Editing a minibinder against bleomycin resistance protein

The target is bleomycin resistance protein: MLTAIHPKLPMRDKAATKDFYLDKLGFQPLGSTDYEGYLMIQKDQVQIHFFEFKELNPLENYGQVYIRTDRIEELYHMALDKNLNLPTDGHLHTKPWGQKEFSLLDPDHNLLTFGQNM

The starting design is a helical minibinder of 84 residues: SDAEEEAKRRMAEIVRGYLRKLLGEARDLKRKVKSPLAKQALAHIIAGIEQLLDDIAIAPNSGVDDYKLRLSILYEGVMHVKNK

This is the structural model for those sequences.
């Protein structure tokens, strides 16, 4: 029985990643131990891990995660209130195939897409 | 019901139409980008689009919500490369 999977994304600067996810998106650190070069975070049922990669070129980072939510408007307004970075055409709208979505770029250009089936 | 099955069939056709458009765009973008990493990302996305088209052809009324989600993921992947 498989029980969980946690995406693992690169970060260049752990402090910047903490600011984006913990301070602005409302994730919490996972566990009590702060490991060098690594960060584990959780919000609700979603868990993300980060590994340090200082030489990452964000313009060559094609990493993405798709996060499903049942409260997409609330999440979107929080992201706007915190002035988070949206990619081109990343503002909230419903796709023709019925998925309501918005996207964020984290400090290392990992793409976060939040979606709700409408 | 018959109405529900027809709605699923219609949505599957909408998803297929957008997948074909996205496939063309992804192939065009792959020819234009210079980065080997970008080309590799697009190759994976193209394979995913092709697999989804095959899955829908086999079972058009089954798993329409899954098809919509997979299209969204593939679409956002193409846009992520395009926006670089």
């Amino acid at each position: 029985m498989l029980t969980a999977i946690h995406p693992k994304l690169p970060m260049r600067d752990k402090a910047a990643t903490k600011d984006f996810y913990l301070d602005k998106l409302g994730f919490q650190p996972l566990g009590s131990t702060d490991y060098e070069g690594y960060l584990m975070i959780q919000k609700d049922q979603v868990q993300i891990h980060f590994f340090e990669f200082k030489e990452l070129n964000p313009l060559e980072n094609y990493g993405q995660v798709y996060i499903r939510t049942d409260r997409i408007e609330e999440l979107y307004h929080m992201a706007l209130d915190k002035n988070l970075n949206l990619p081109t055409d990343g503002h909230l709208h419903t796709k023709p195939w019925g998925q309501k979505e918005f996207s964020l770029l984290d400090p290392d250009h990992n793409l976060l897409t939040f979606g709700q089936n409408m | 019901s018959d109405a529900e099955e027809e709605a699923k069939r219609r949505m599957a056709e909408i998803v297929r139409g957008y997948l074909r458009k996205l496939l063309g765009e992804a192939r065009d973008l792959k020819r234009k980008v210079k980065s080997p990493l970008a080309k590799q990302a697009l190759a994976h996305i193209i394979a995913g689009i092709e697999q989804l088209l095959d899955d829908i052809a086999i079972a058009p009324n089954s798993g329409v919500d899954d098809y919509k989600l997979r299209l969204s993921i593939l679409y956002e992947g193409v846009m992520h490369v395009k926006n670089k």

The site is a stretch of the target's sheet with loops around it. The strands supply Q64, Y66, K95, E101, H109, L111, T113 and N117, while one loop runs from P58 to G63 and another presents P96 and W97. The binder lays its third helix across the strands. Its first helix meets target W97 through M11 and Y18, and its second meets target Y62 through A38 and A41.

Every structure and outcome here is a computed prediction, and none has been checked at the bench. Each round edits the best design so far, the incumbent, and is judged against it.

1. Take I73P, in the binder's third helix. The isoleucine rests on target Y66, and its backbone hydrogen-bonds to target Q64. Would you rate the edit positive, negative or null for affinity? Negative, by prediction, so the starting design stays. Proline still touches Y66, but the bond to Q64 goes. Nearby, binder L69 leaves Y66 for target R68 and N117, and binder K68 comes off target W97. Proline lacks the amide hydrogen that a helix relies on, so it probably distorts this stretch.

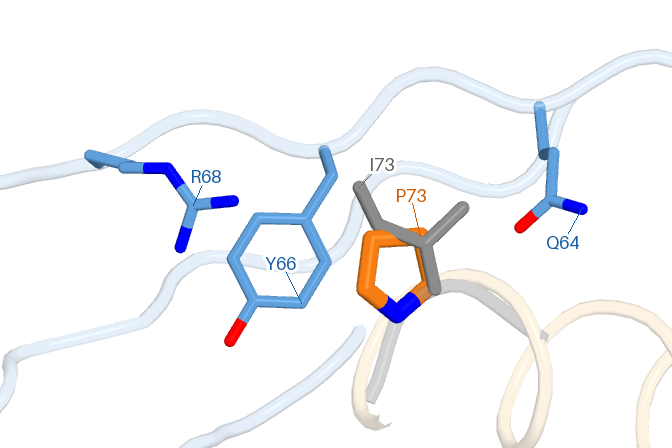
I73P beside target Q64, Y66 and R68, with the old side chain gray, the new one orange and the target's residues blue. Throughout, dashed lines are the polar contacts of just the one model drawn; the text goes by what most predictions agree on, which may be fewer bonds.

2. A turn along the same helix comes E76N. The glutamate forms a salt bridge with target K95, touches T113 and lies close to the negatively charged E101. What is the binding outcome? A predicted improvement, and E76N is carried forward. Asparagine gives up the salt bridge and the T113 contact and hydrogen-bonds to E101. Turning a repulsion between acids into a hydrogen bond appears to be worth more than the salt bridge.

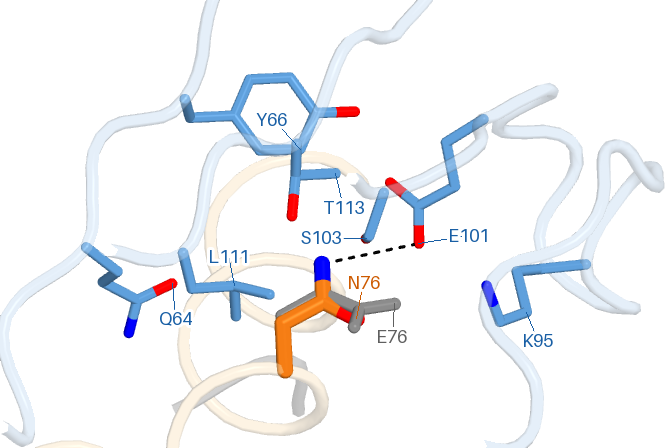
E76N among target residues including K95, E101 and T113.

3. G17I/M79Q changes the binder's first and third helices, at positions with no lasting contact with the target. Does this variant retain less affinity than the incumbent? No, it is predicted to hold more, and both edits are kept. Neither new side chain settles against the target, so the contacts do not explain the gain. Replacing a flexible glycine may steady the first helix, but we cannot credit either edit alone.

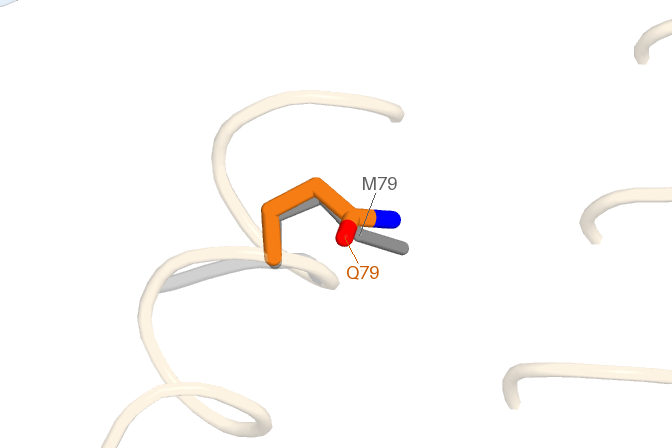
M79Q, with no target residue near enough to draw.

4. Q40F puts an aromatic ring on the second helix, where the glutamine has no regular partner on the target. Is that positive, negative or null for affinity? The prediction is negative, and Q40 stays. Phenylalanine finds no partner either, leaving the contacts silent on the cause. Perhaps this position simply suits a polar side chain better.

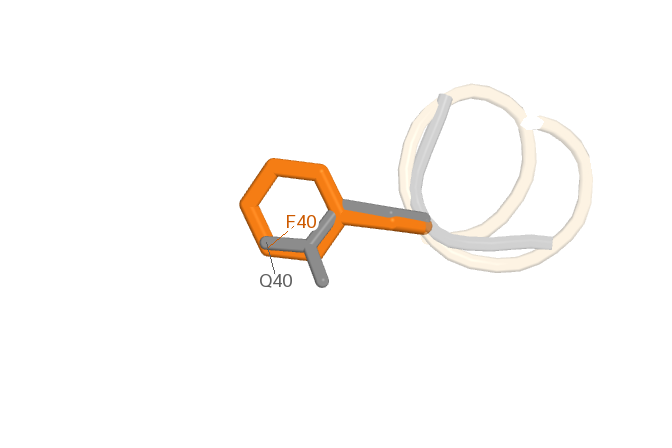
Q40F, with no target residue within drawing range.

5. Back on the third helix, binder L71 leans against target W97. What does L71F do to binding? It brings a large predicted reduction, and the edit is dropped. Phenylalanine still meets W97, but binder Y75, a turn away, loses its contact with target K95. Pairing aromatic rings can be favorable, yet here the bigger side chain may crowd its neighbor.

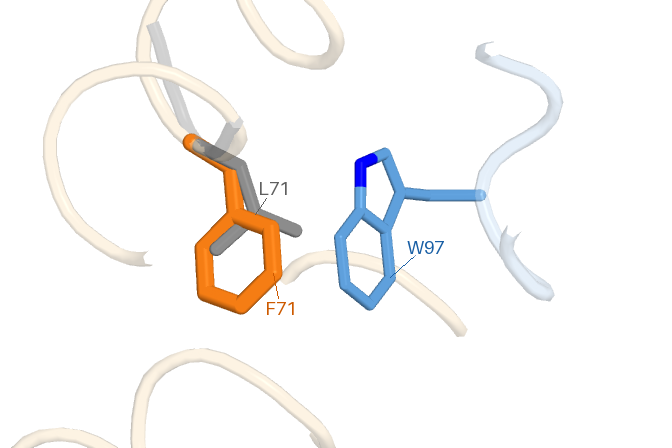
L71F next to target W97.

6. K84E reverses the charge of the binder's terminal side chain. The lysine hydrogen-bonds to the backbone of target P58 and N61 and to H109, while lying against L59 and Y62. Does the variant retain less affinity than the incumbent? Yes, far less, as modelled. Glutamate keeps contact with L59, Y62 and H109 but loses the backbone bonds. The likely reason is that backbone carbonyls need a donor, which lysine supplies and glutamate cannot.

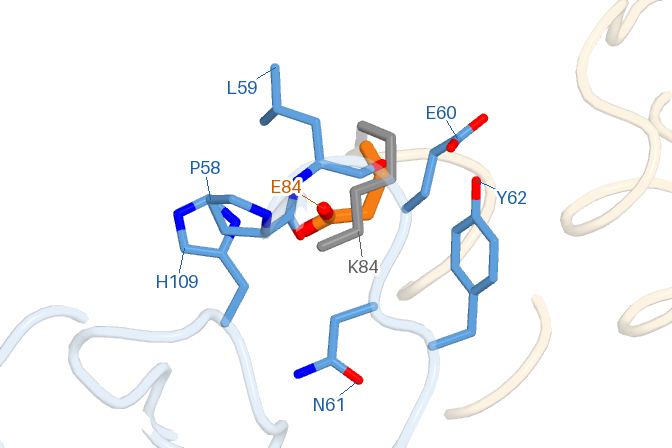
K84E with the target's P58 to Y62 loop and H109.

7. In the second helix, the small binder residue A38 sits against target Y62. How would you rate A38Y for affinity: positive, negative or null? Strongly negative, by prediction. Tyrosine touches target E60 and Y62 and bonds to the backbone of L59 and E60, and some new contacts appear along the third helix. However, binder S35, I73 and N83 lose their hydrogen bonds to target E60, Q64 and T88, respectively. The ring probably makes room for itself by shifting the binder, at a cost the added contacts do not repay.

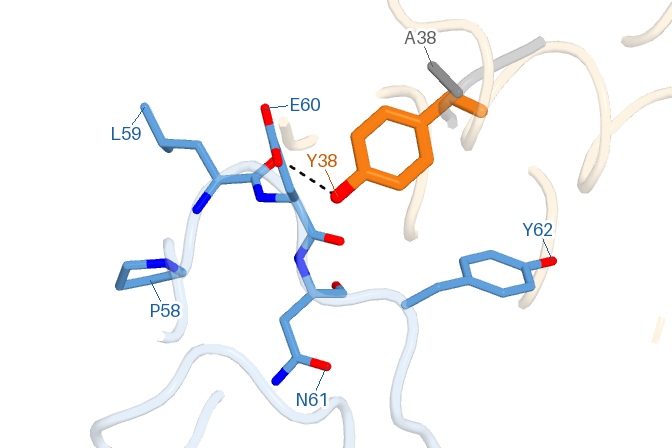
A38Y beside target residues P58 through Y62.

8. Now consider H80D, late in the third helix. The histidine nestles against target Y62 and L111 and hydrogen-bonds to the backbone of N61, G63 and H109. What is the outcome for binding? A large computed reduction, so H80 remains. Aspartate keeps only the L111 contact, binder K84 rearranges its bonds, and binder I73 loses its bond to target Q64. A short, charged acceptor seems a poor substitute for a ring that both fills space and donates hydrogen bonds.

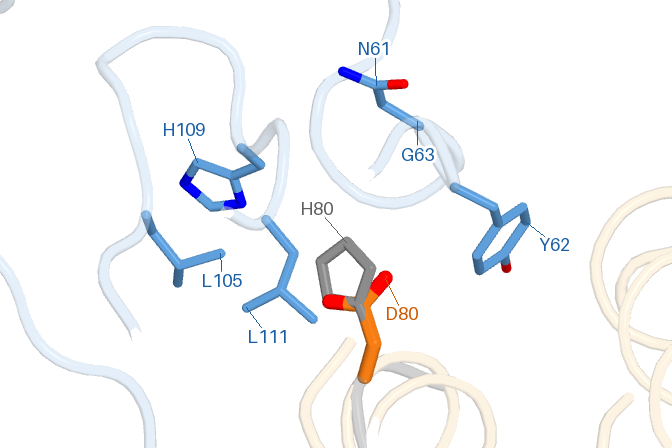
H80D with target N61, Y62, G63, L105, H109 and L111.

9. I73L/N76D makes two modest changes of structure in the third helix. Binder I73 contacts target Y66 and Q64, and binder N76 bonds to target E101. Is less affinity retained than in the incumbent? Yes, much less is predicted, and neither edit is kept. Leucine stays on Y66 without the backbone bond to Q64, while aspartate puts a negative charge back beside E101. That repulsion would fit round 2, although the leucine may share the blame.

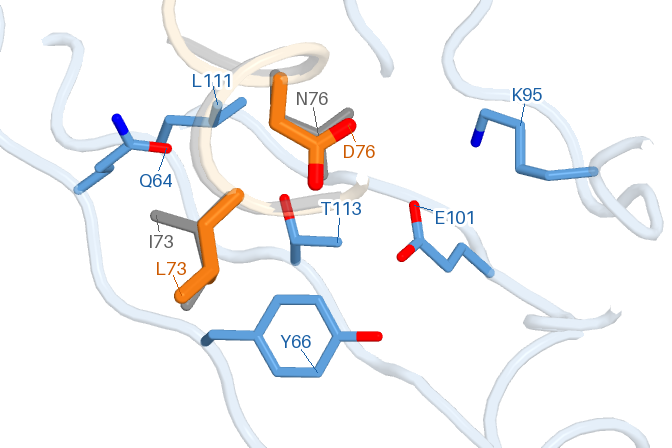
I73L/N76D facing target residues including Q64, Y66, K95 and E101.

10. N76M/H80Q replaces both the asparagine bonded to target E101 and the histidine bonded to the target backbone at N61, G63 and H109. Positive, negative or null for affinity? Negative by a wide margin, the prediction says. Methionine spreads over target Q64, V65, Y66, L111 and T113 but makes no bond to E101. Glutamine touches Y62 and L111 and bonds to G63 and Q64, giving up N61 and H109. Binder S35, A38 and I73 also lose contacts. Broader packing apparently fails to replace specific hydrogen bonds, though the two edits cannot be separated.

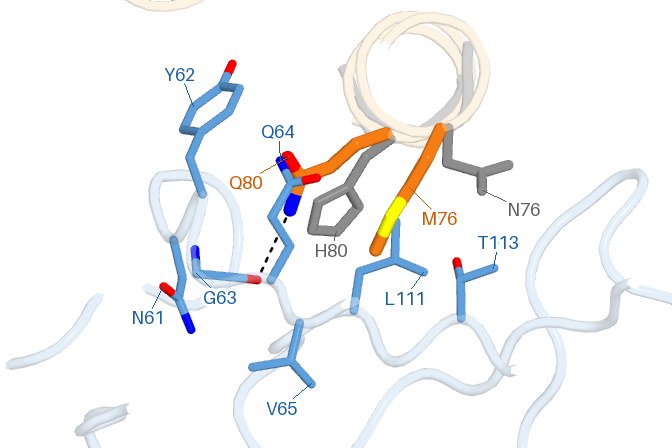
N76M/H80Q with target N61 through V65, L111 and T113.

11. G48E adds an acidic side chain to the second helix, where the glycine makes no persistent target contact. What happens to binding? It is predicted to improve, and G48E joins the incumbent. The glutamate does not engage the target either, so no direct contact accounts for the result. Glutamate favors a helix much more than glycine does, and a steadier fold is a plausible explanation.

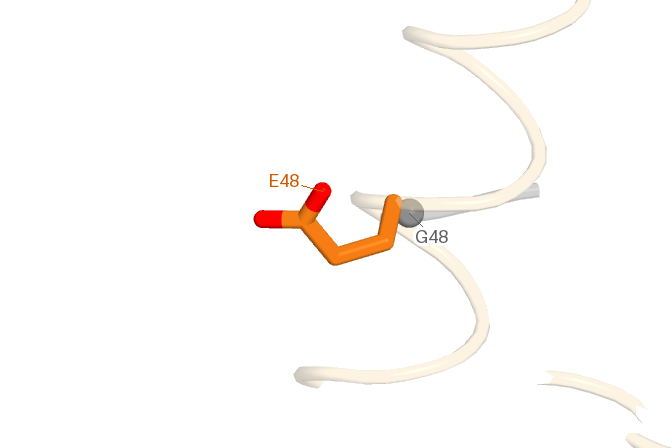
G48E, with no target residue close enough to appear.

12. Early in the third helix, binder K68 lies along target W97 and G98 and hydrogen-bonds to N117. Does K68E leave less affinity than the incumbent has? Yes, far less is expected, and the lysine stays. Glutamate touches only W97, and a hydrogen bond from binder D65 to target N117 also disappears. The position seems to call for more reach and a positive, hydrogen-donating tip.

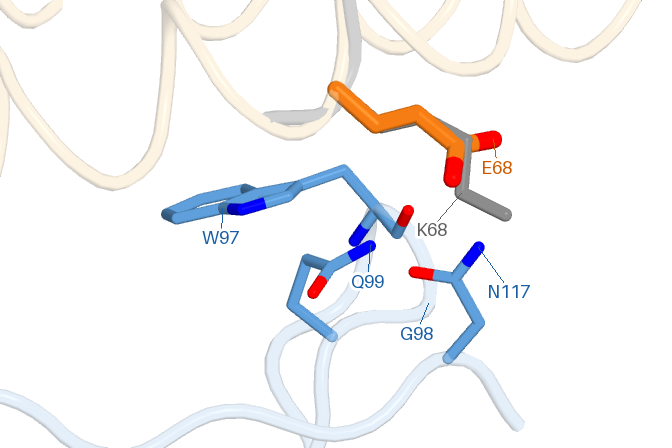
K68E near target W97, G98, Q99 and N117.

13. N76T exchanges one small polar residue for another, where the binder's asparagine bonds to target E101. Would you call it positive, negative or null for affinity? Markedly negative, as computed. Threonine touches target T113 and misses E101, while binder A41 comes off target Y62 and binder I73 loses its bond to Q64. Being neutral is evidently not enough. Asparagine's amide probably reaches where the hydroxyl of the shorter, branched threonine does not.

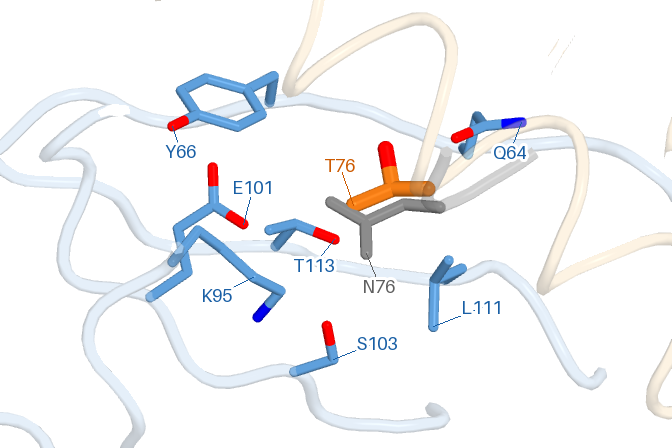
N76T among target residues including Q64, E101 and T113.

14. K68I puts a branched hydrocarbon in place of the lysine that contacts target W97, G98 and N117. What is the binding outcome this time? A steep predicted reduction, leaving the incumbent unchanged. Isoleucine touches only target Q99. Binder D65 loses its bond to N117, and binder L37 moves from target Y62 to E60. Together with round 12, this suggests that neither an acid nor a compact greasy group can stand in for a long basic side chain.

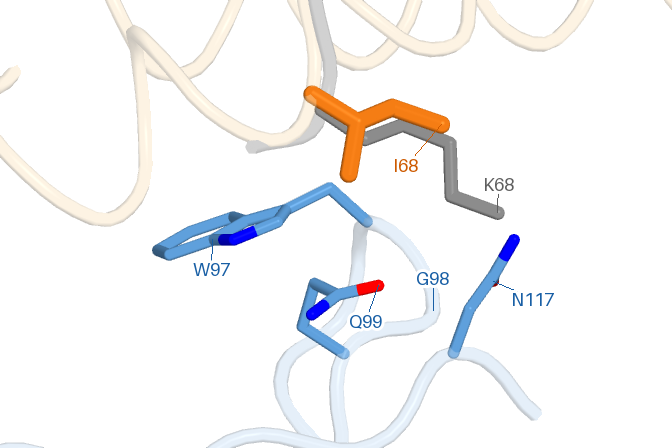
K68I alongside target W97, G98, Q99 and N117.

15. L71Y places a ring with a hydroxyl where the binder's leucine meets target W97. Does this variant keep less affinity than the incumbent? Yes, the prediction is far less. No reliable placement on the target emerges, so we cannot say what the tyrosine touches. The result agrees with round 5, and the simplest inference is that an aromatic ring is too bulky here.

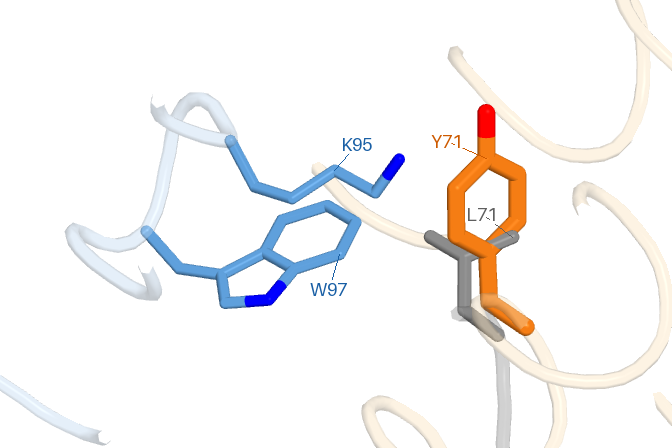
L71Y with target K95 and W97.

16. Y75V shrinks a third-helix residue whose ring lies against target K95 and W97. Is the effect on affinity positive, negative or null? Negative, as modelled, and the tyrosine is retained. Valine reaches W97 but not K95. Binder L37, D65 and K68 also lose contacts with target Y62, N117 and G98, respectively. The broad ring probably helps seat the helix by spanning a gap that valine cannot.

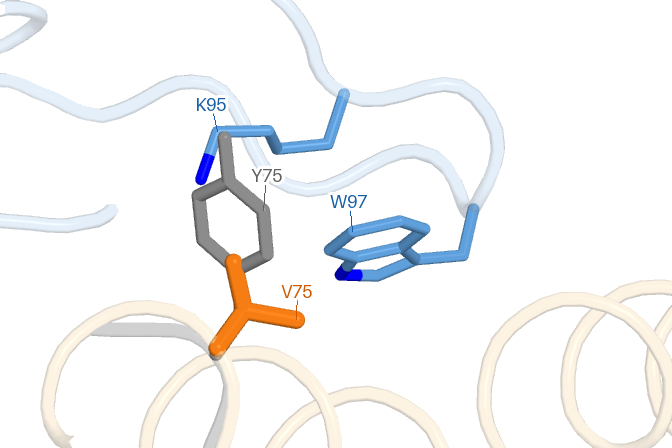
Y75V opposite target K95 and W97.

17. K68R gives a guanidinium group to the binder position that lies on target W97 and G98 and bonds to N117. What follows for binding? No meaningful shift is predicted, so the incumbent keeps its lysine. Arginine rests on W97 and hydrogen-bonds to the backbone of W97 and G98, which suggests that either long, positive donor can serve. The bond from binder D65 to N117 is lost here too, so its loss alone is unlikely to explain rounds 12 and 14.

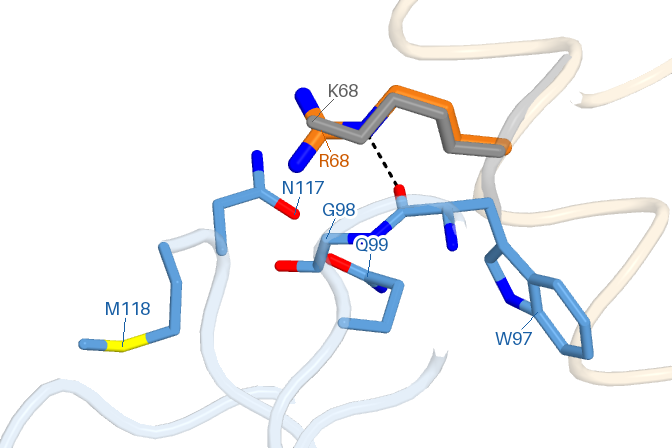
K68R with target W97, G98, Q99, N117 and M118.

18. A38S adds just a hydroxyl to the binder alanine that sits against target Y62. Does the variant retain less affinity than the incumbent? Yes, far less, by prediction. Serine hydrogen-bonds to Y62 and binder L37 gains a contact with target E60, but binder S35, D65 and I73 lose their bonds to target E60, N117 and Q64. As in round 7, a new hydrogen bond comes with losses elsewhere, suggesting that a plain methyl group seats the binder best.

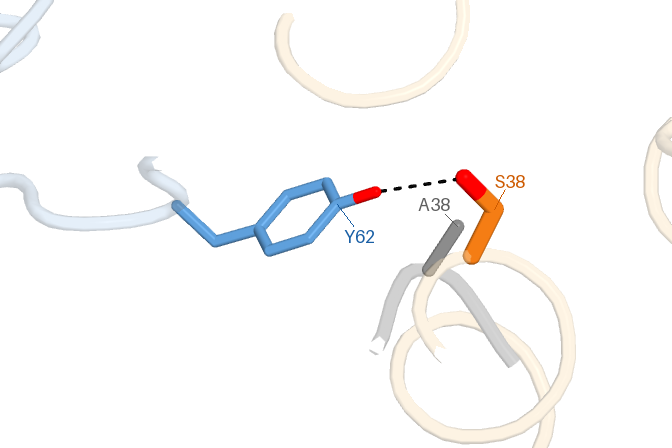
A38S beside target Y62.

The best design overall is the incumbent from round 11, which carries G17I/G48E/E76N/M79Q. It is predicted to bind far better than the start, with a confidently modelled interface. Its sequence is: SDAEEEAKRRMAEIVRIYLRKLLGEARDLKRKVKSPLAKQALAHIIAEIEQLLDDIAIAPNSGVDDYKLRLSILYNGVQHVKNK

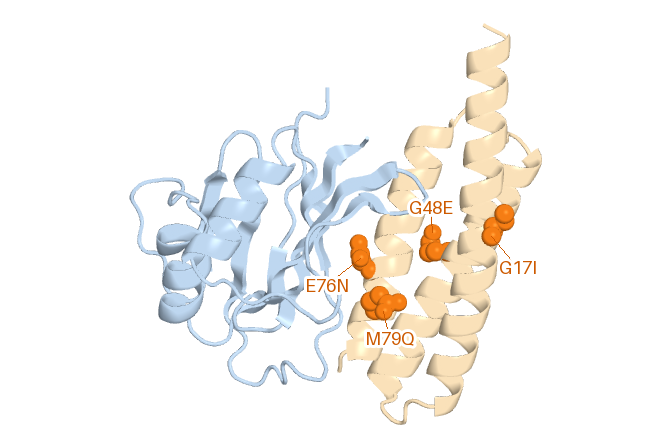
The final complex, with the target pale blue, the binder pale orange and the side chains that differ from the start shown as orange spheres.

So what does this target want from a binder? The predictions favor a helix laid across its strands, with well-placed hydrogen-bond donors along it. On the binder, that means lysine or arginine at 68 beside target W97 and G98, asparagine at 76 facing target E101, and histidine at 80 and lysine at 84 for the backbone of the loop around target Y62. For packing, they favor leucine at 71 and tyrosine at 75 against target W97, isoleucine at 73 on target Y66, and alanine at 38 against target Y62. Away from the interface, they favor glutamate at 48 and the pair of isoleucine at 17 and glutamine at 79, perhaps because helices are steadier without glycine.

The predictions argue against acids at binder positions 68, 76, 80 and 84, proline at 73, and aromatic rings at 38, 40 and 71. They also disfavor serine at 38, isoleucine at 68, valine at 75 and threonine at 76. At this site, be wary of a side chain that gains contacts of its own while established hydrogen bonds are lost elsewhere.